# A nanobody against the acidic face of Rpo3

A single phenylalanine sits among the aspartates and glutamates of this site, on a strand flanked by a helix and a histidine-bearing loop. The target is Rpo3, a DNA-directed RNA polymerase subunit from unclassified Candidatus Altiarchaeales, possibly just one domain of it. All structures and binding effects here are computed, not measured.

Target: MMLKITKKTGDRIEFNIEGIDSSMANALRRIIISEVPIMAIDEVSFYDNSSVIHDELLAHRLGLVPLKTDPAGPDTIKLSLEVKGPGAVHAKDLKLAQTKVKGKKKKIEDIAVYDEMLLVKITENQSIKLEATAILGRGKDHMKWQGGLASYELRDDGSFDFFVESYGQMSVENLVTRSLDLFKDRLEDLKSSL

Starting nanobody: QVQLQESGGGSVQAGGSLRLSCVASGSVFGFNRMDWYRQAPGKQRELVAGIRSNGSTKYGDFVKGRFTISRDNAKNTVYLQMDSLKPEDTAVYYCAAKLKRRNHFRIKYWGHGTQVTVSS

This is the structural model for those sequences.
Amino acid sequence: MMLKITKKTGDRIEFNIEGIDSSMANALRRIIISEVPIMAIDEVSFYDNSSVIHDELLAHRLGLVPLKTDPAGPDTIKLSLEVKGPGAVHAKDLKLAQTKVKGKKKKIEDIAVYDEMLLVKITENQSIKLEATAILGRGKDHMKWQGGLASYELRDDGSFDFFVESYGQMSVENLVTRSLDLFKDRLEDLKSSL
Amino acid sequence: QVQLQESGGGSVQAGGSLRLSCVASGSVFGFNRMDWYRQAPGKQRELVAGIRSNGSTKYGDFVKGRFTISRDNAKNTVYLQMDSLKPEDTAVYYCAAKLKRRNHFRIKYWGHGTQVTVSS
């Protein structure tokens, strides 16, 4: 298997793979989309929500907020949102819930992919107070855990042209590298079971 | 919007009893689990008792045997009978409820709390 990067532009990478068949190409595509662990909000604890948006819809929107995924980081992150109107509430308004690790605090701006993603607009007499728990999950379980988009085309010479776009939770390079590692591990597990 | 309302708190002498109630209201029906937590000043919030929709219960190690949790599913109400109260039980008691998991999301609700004070 030979992989050659043919183009890289920001959150998109294109590459050519030789020495694989169509089933292997499709397996790699599916791993990129649905198997790489991604951080996303999975639980919301409400203390107050007097906004116009119902609790279940707000929880759904919070789940869809893309979070940066650090491979060396924790498996679970606790966040809080406490705001009073009037104003727009954005992803950057999420704060780390009282976490001190070796005397350091981590800013939420370092974790949210899109700081200005709108969650809800609230009026002067409205407020929101909640805690959210994000966990590592896989895109096969829910789209909130998808890290990117991938597709391929078979060339006349038998090689495959891939493109991959990252949704920003990790670099497109890390997304592809982790997918190749998962693909390798899957093949090794199959060999050892024979 | 779901709201949890606690009641039944107050002051009692050591050895006495109190019965807390928590009523859930709003547009959401069918909680998977309802819990009582407590928090004394300067301490972390801790589980006192929990009861699932199937009736199974659990208790914090420190209150096992003295307290009894029960629920009325028809009224979305949970009760905590507290007997043999000690000054160490003085805290704000909070009701919490968890919705049944739907569409890979979990939602919990918290009440505002009710003060329990146990004097020697």

Numbering runs sequentially along each chain, with no antibody scheme. In the starting model, the binder's CDR3 loop pairs backbone to backbone with the target strand from D42 to F46. Each step mutates the baseline, the best binder so far.

## Between strand and helix

Q: Does R101L+F105L raise, lower or preserve predicted binding?

A: It raises it. Binder position 101 trades a salt bridge with target D42 for contact with E56 on the helix. At 105, phenylalanine lay against target A59, H60 and G63, whereas leucine reaches I41, D42 and A59. Leucine may fit better between strand and helix, though neither mutation is tested alone. Both enter the baseline.

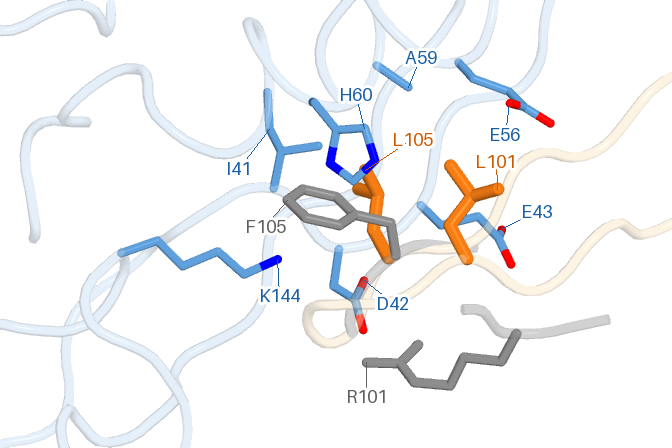
R101L and F105L near target I41, D42, E56 and A59, with old side chains gray, new ones orange and target residues blue. Throughout, dashed lines are the polar contacts of just the one model drawn; the discussion ignores those that don't recur across predictions.

Q: Plainly, is L105F+I107E predicted to help or harm binding?

A: It harms it greatly, leaving no reliable bound model. Binder I107 had nestled among target F46, D55, E56 and A59. Since the starting design accommodates F105, the likelier culprit is glutamate, which would bring negative charge beside two acids.

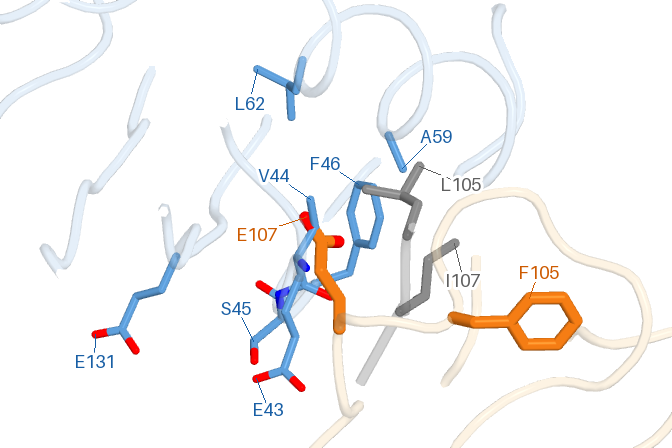
L105F and I107E, overlaid on the baseline's pose, near target V44, F46 and A59.

Q: True or false: R102S+L105K+K108Y weakens predicted binding?

A: True, and severely, with no trustworthy placement. Binder R102 had no lasting contact to lose. However, L105K puts a charge by target I41 and A59, and K108Y removes a positive charge from the acidic strand. Either could be responsible.

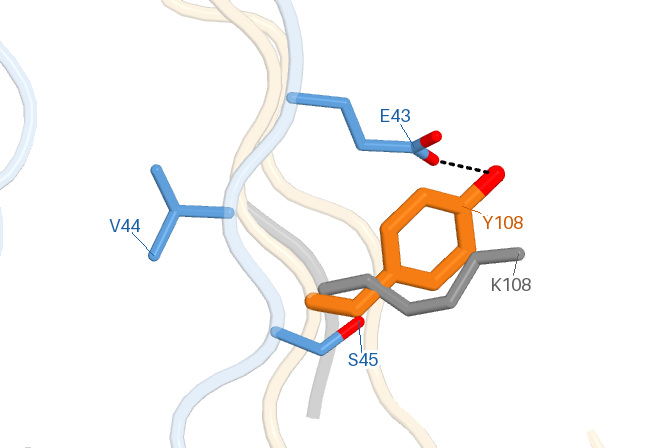
K108Y beside target E43, V44 and S45.

## Along the strand

Q: Is predicted binding higher, lower or unchanged with F29R+R102T+K108R?

A: Higher. Binder R108 keeps the backbone hydrogen bonds to target V44 and F46 and adds a salt bridge with E43, perhaps through arginine's longer reach. T102 only brushes target H60, and position 29, in CDR1, makes no consistent contact before or after. The salt bridge is a plausible but unisolated cause. All three mutations carry forward.

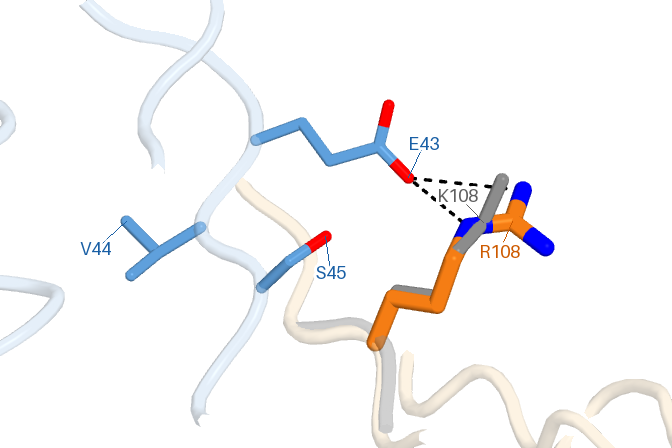
K108R alongside target E43, V44 and S45.

Q: Should T102A+L105E+R106N help or harm binding in the model?

A: It harms it badly. Binder N106 keeps the backbone pairing, but its salt bridge with target D42 becomes a neutral hydrogen bond. E105 hydrogen-bonds to target H60 while losing leucine's contacts with D42 and A59, and A102 touches nothing steadily. Lost nonpolar contact and a more negative loop probably both matter.

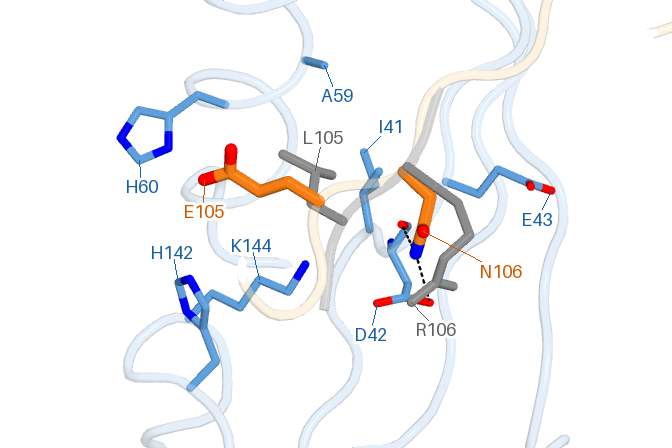
R106N and L105E near target D42, E43, A59 and H60.

Q: True or false: Y109N makes a weaker predicted binder?

A: True. Binder Y109 rested against target F46 and D55 and hydrogen-bonded to D55. Asparagine keeps the hydrogen bond but loses the close fit against both, which suggests that the ring itself contributes.

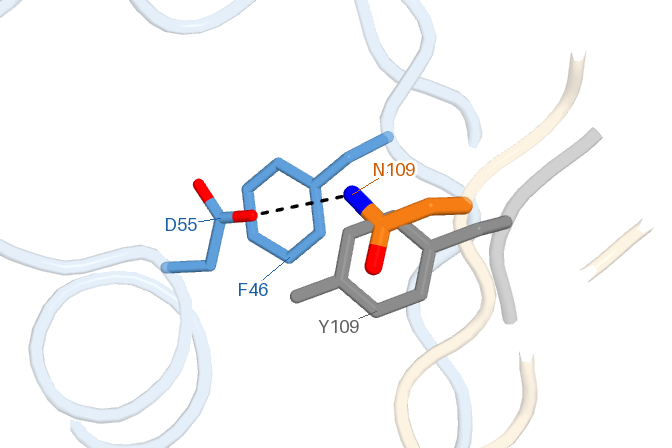
Y109N beside target F46 and D55.

Q: Does R106D+Y109T raise, lower or preserve modelled binding?

A: It lowers it sharply. Binder D106 retains only the backbone bonds to target D42 and V44, and its negative charge replaces the arginine that paired with D42. T109 merely grazes target F46 and D55. Backbone pairing alone seems insufficient.

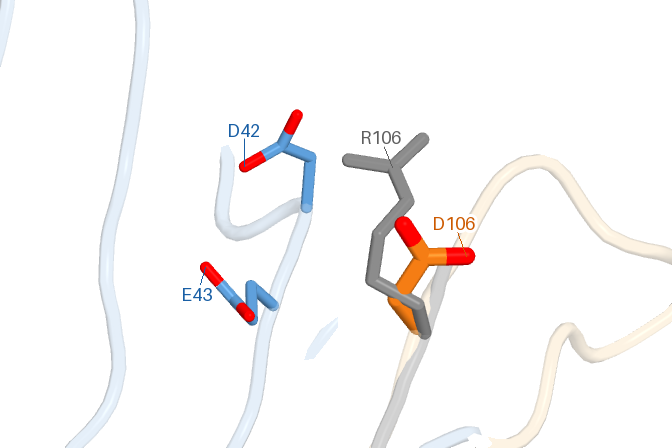
R106D next to target D42 and E43.

## Around F46 and A59

Q: Help or harm: what is predicted for I107D?

A: Great harm, with no dependable complex. This lone mutation removes the binder's hydrocarbon from between target F46 and A59 and would put a carboxylate near D55 and E56. Charge burial and repulsion are both likely costs.

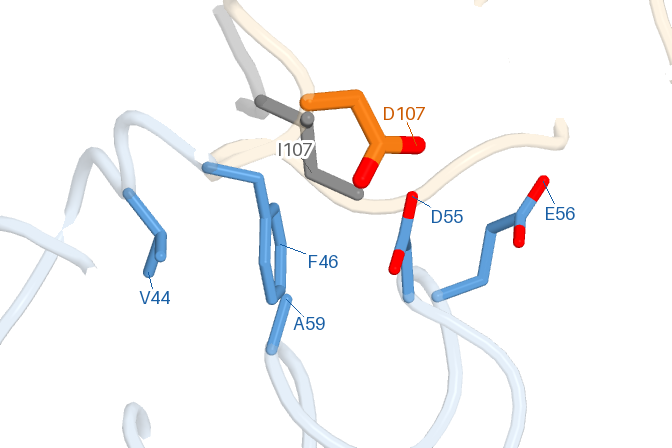
I107D, overlaid on the baseline's pose, among target F46, D55, E56 and A59.

Q: True or false: L105A+I107R+Y109K reduces expected binding?

A: True, by a wide margin, and the binder finds no convincing position. Positive charges might seem suited to target D55 and E56, but they replace both side chains covering F46, while alanine shortens the binder's reach toward A59. Charge apparently cannot make up for these combined losses.

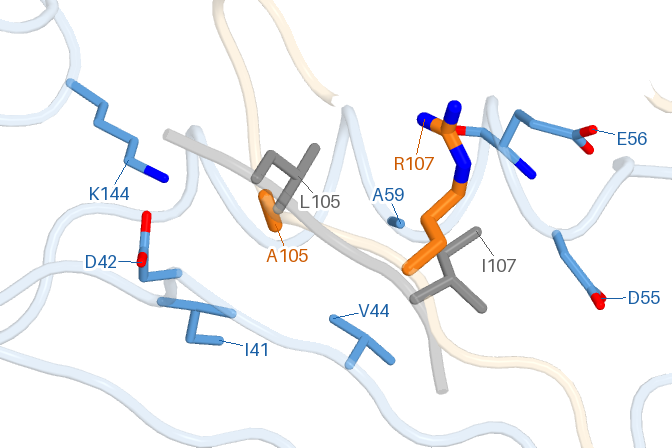
I107R and L105A near target D42, D55, E56 and A59.

## The paired backbone and its flanks

Q: Does predicted binding rise, fall or hold with L105S+R108P?

A: It falls steeply, and the pose becomes uncertain. Proline at binder 108 lacks the amide hydrogen used in strand pairing and cannot form a salt bridge with target E43. Serine also gives up leucine's nonpolar surface, so the blame cannot be separated.

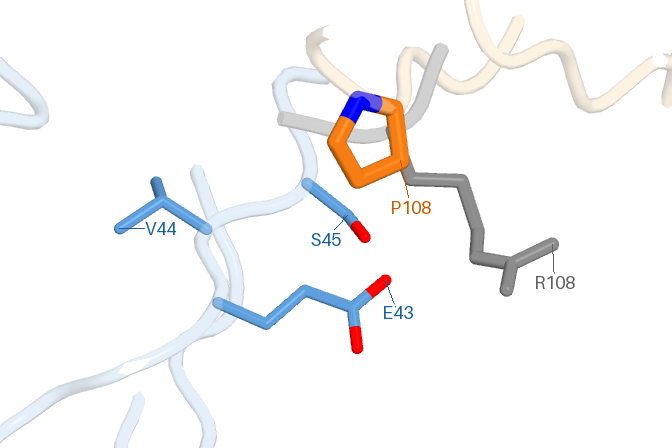
R108P beside target E43, V44 and S45.

Q: Is L101H+Y109H expected to help or harm binding?

A: It harms it. Binder H101 loses leucine's contacts with target E56 and H60. H109 still touches and hydrogen-bonds to target D55 but no longer covers F46. As with asparagine, keeping the bond to D55 appears not to be enough.

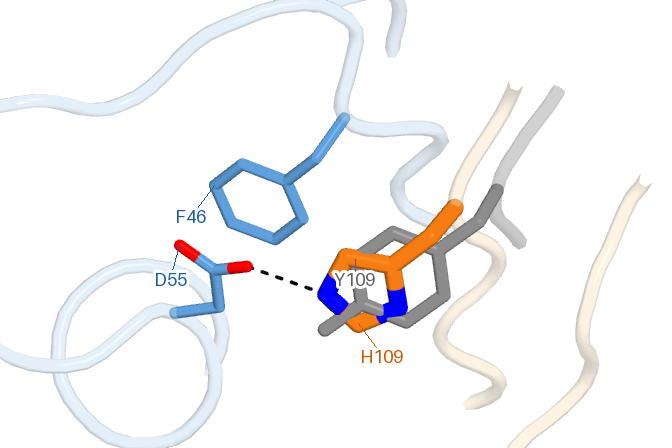
Y109H next to target F46 and D55.

Q: True or false: L101F+L105P+R106W weakens modelled binding?

A: True, drastically, and no credible pose remains. Tryptophan removes the binder's salt bridge with target D42, proline constrains the backbone just before the paired segment, and phenylalanine adds bulk by the target helix. Any of these could contribute.

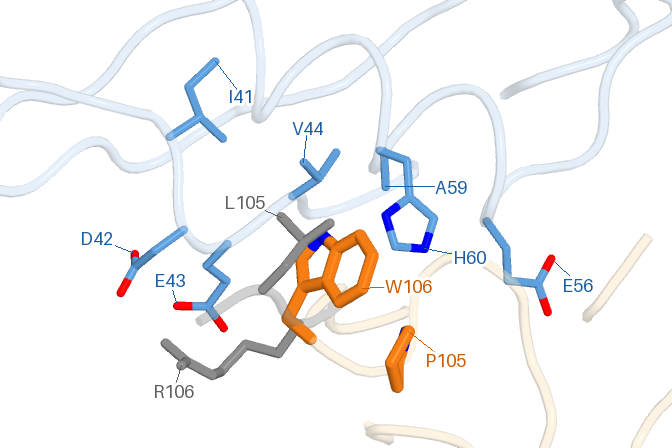
R106W and L105P, overlaid on the baseline's pose, near target D42, E43, A59 and H60.

Q: Does L105T raise, lower or preserve predicted binding?

A: It lowers it greatly. Threonine still meets target D42 and A59 and gains a hydrogen bond to K144, but loses H60. Binder L101 also leaves H60, and binder H104 lets go of target D141. Leucine's larger nonpolar side chain may seat this whole stretch of CDR3.

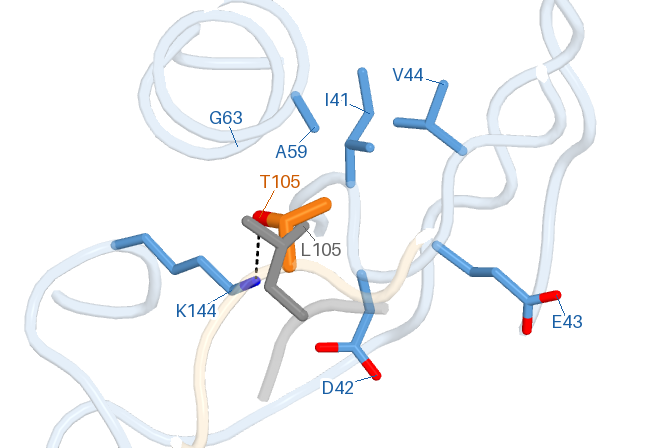
L105T among target I41, D42, A59 and K144.

Q: In the prediction, does R106P+Y109L help or harm?

A: It does heavy harm, with no reliable docking. Proline at binder 106 would disrupt the pairing with target D42 and V44 and remove the salt bridge. Leucine at 109 cannot hydrogen-bond to target D55 through its side chain.

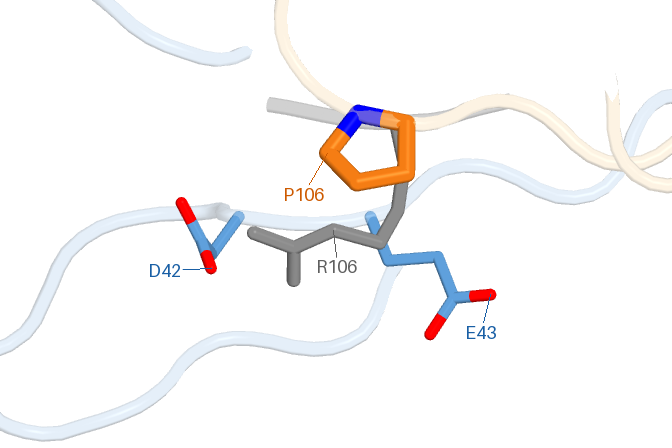
R106P beside target D42 and E43.

## The face of the helix

Q: True or false: L105V+I107Y+R108Y gives weaker predicted binding?

A: True, far weaker, and the model cannot place the binder with confidence. Valine shortens the side chain by target A59, Y107 may crowd the space beside target F46, and Y108 forfeits the salt bridge with target E43.

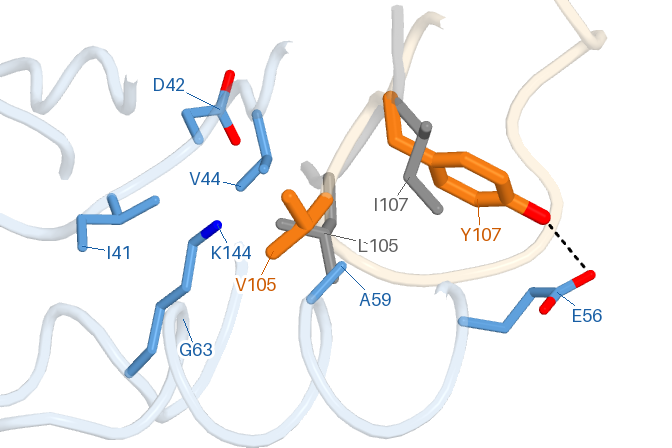
L105V and I107Y near target I41, D42, E56 and A59.

Q: Does I107W move predicted binding up, down or neither?

A: Far down, with no believable bound arrangement. Tryptophan is largely nonpolar, like the binder's isoleucine, so this points to size and shape. The space between target F46 and the helix probably cannot hold its double ring.

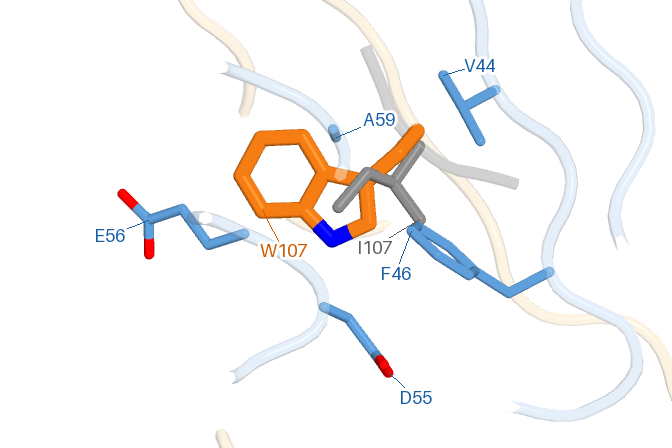
I107W among target F46, D55, E56 and A59.

Q: Is L99T+L105W+I107P a predicted help or harm?

A: A large harm, and the complex becomes doubtful. Binder L99 only skimmed target E56, so the other mutations are likelier causes. Tryptophan may overfill the space by target A59, and proline may distort the paired binder strand.

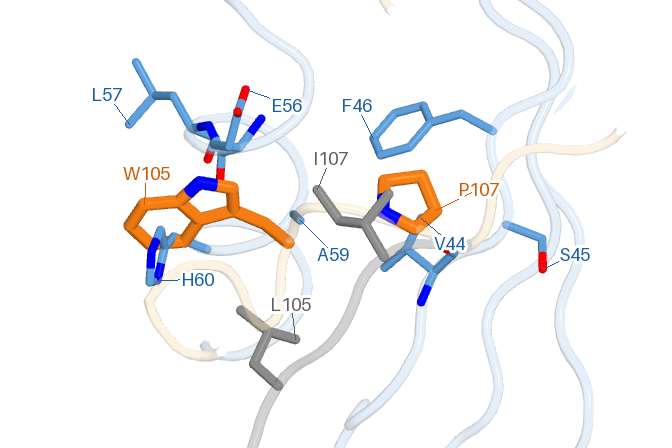
L105W and I107P, overlaid on the baseline's pose, near target V44, F46, A59 and H60.

## Beside E43

Q: True or false: K98V weakens predicted binding?

A: False, it strengthens it. Binder K98 hardly reached target E43, and valine makes no regular contact. Elsewhere, binder R106 gains a salt bridge with E43 and binder W110 a hydrogen bond to target S45, while R106 and R108 lose some other contact with the strand. Valine may steady the base of CDR3, but direct contacts do not explain the gain. The mutation is kept.

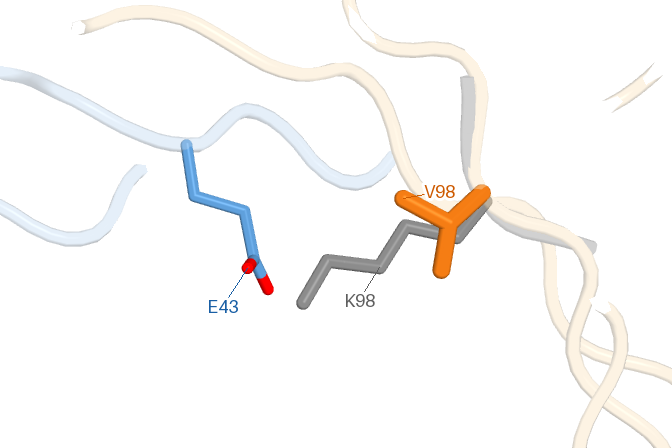
K98V near target E43.

## What this target wants

The best design carries F29R+K98V+R101L+R102T+F105L+K108R. It is predicted to bind far better than the start, with a confidently modelled interface in which binder R29 now forms a salt bridge with target E56.

Final nanobody: QVQLQESGGGSVQAGGSLRLSCVASGSVRGFNRMDWYRQAPGKQRELVAGIRSNGSTKYGDFVKGRFTISRDNAKNTVYLQMDSLKPEDTAVYYCAAVLKLTNHLRIRYWGHGTQVTVSS

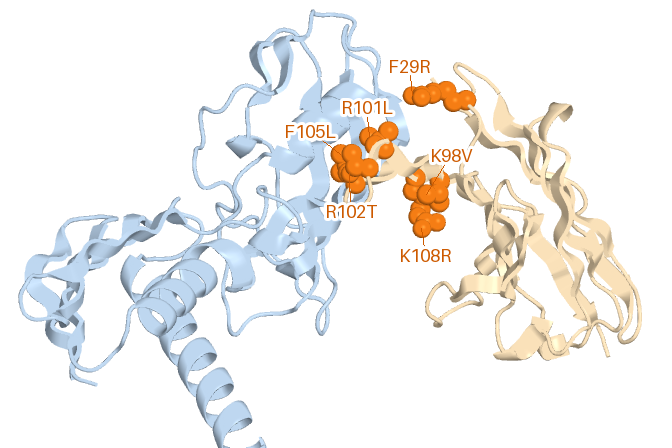
The final complex, with the target pale blue, the binder pale orange and side chains that differ from the start as orange spheres.

The predictions favor a CDR3 that pairs with target D42, V44 and F46 and points alternate side chains in two directions. On one side, arginines at binder 106 and 108 meet target D42 and E43, although neither is tested alone. On the other, the single mutations support leucine at 105 against target A59 and H60, isoleucine at 107 between F46 and the helix, and tyrosine at 109 covering F46 while bonding to D55. Around this core, the best design has L101 against the target helix, H104 against the D141 to W145 loop, and valine at 98.

The predictions argue against acids or prolines from binder 105 to 108 wherever they are tried, bulky rings at 107, and small polar replacements at 105 or 109. Acidic as this site is, it appears to need well-fitted nonpolar side chains along with positive charge.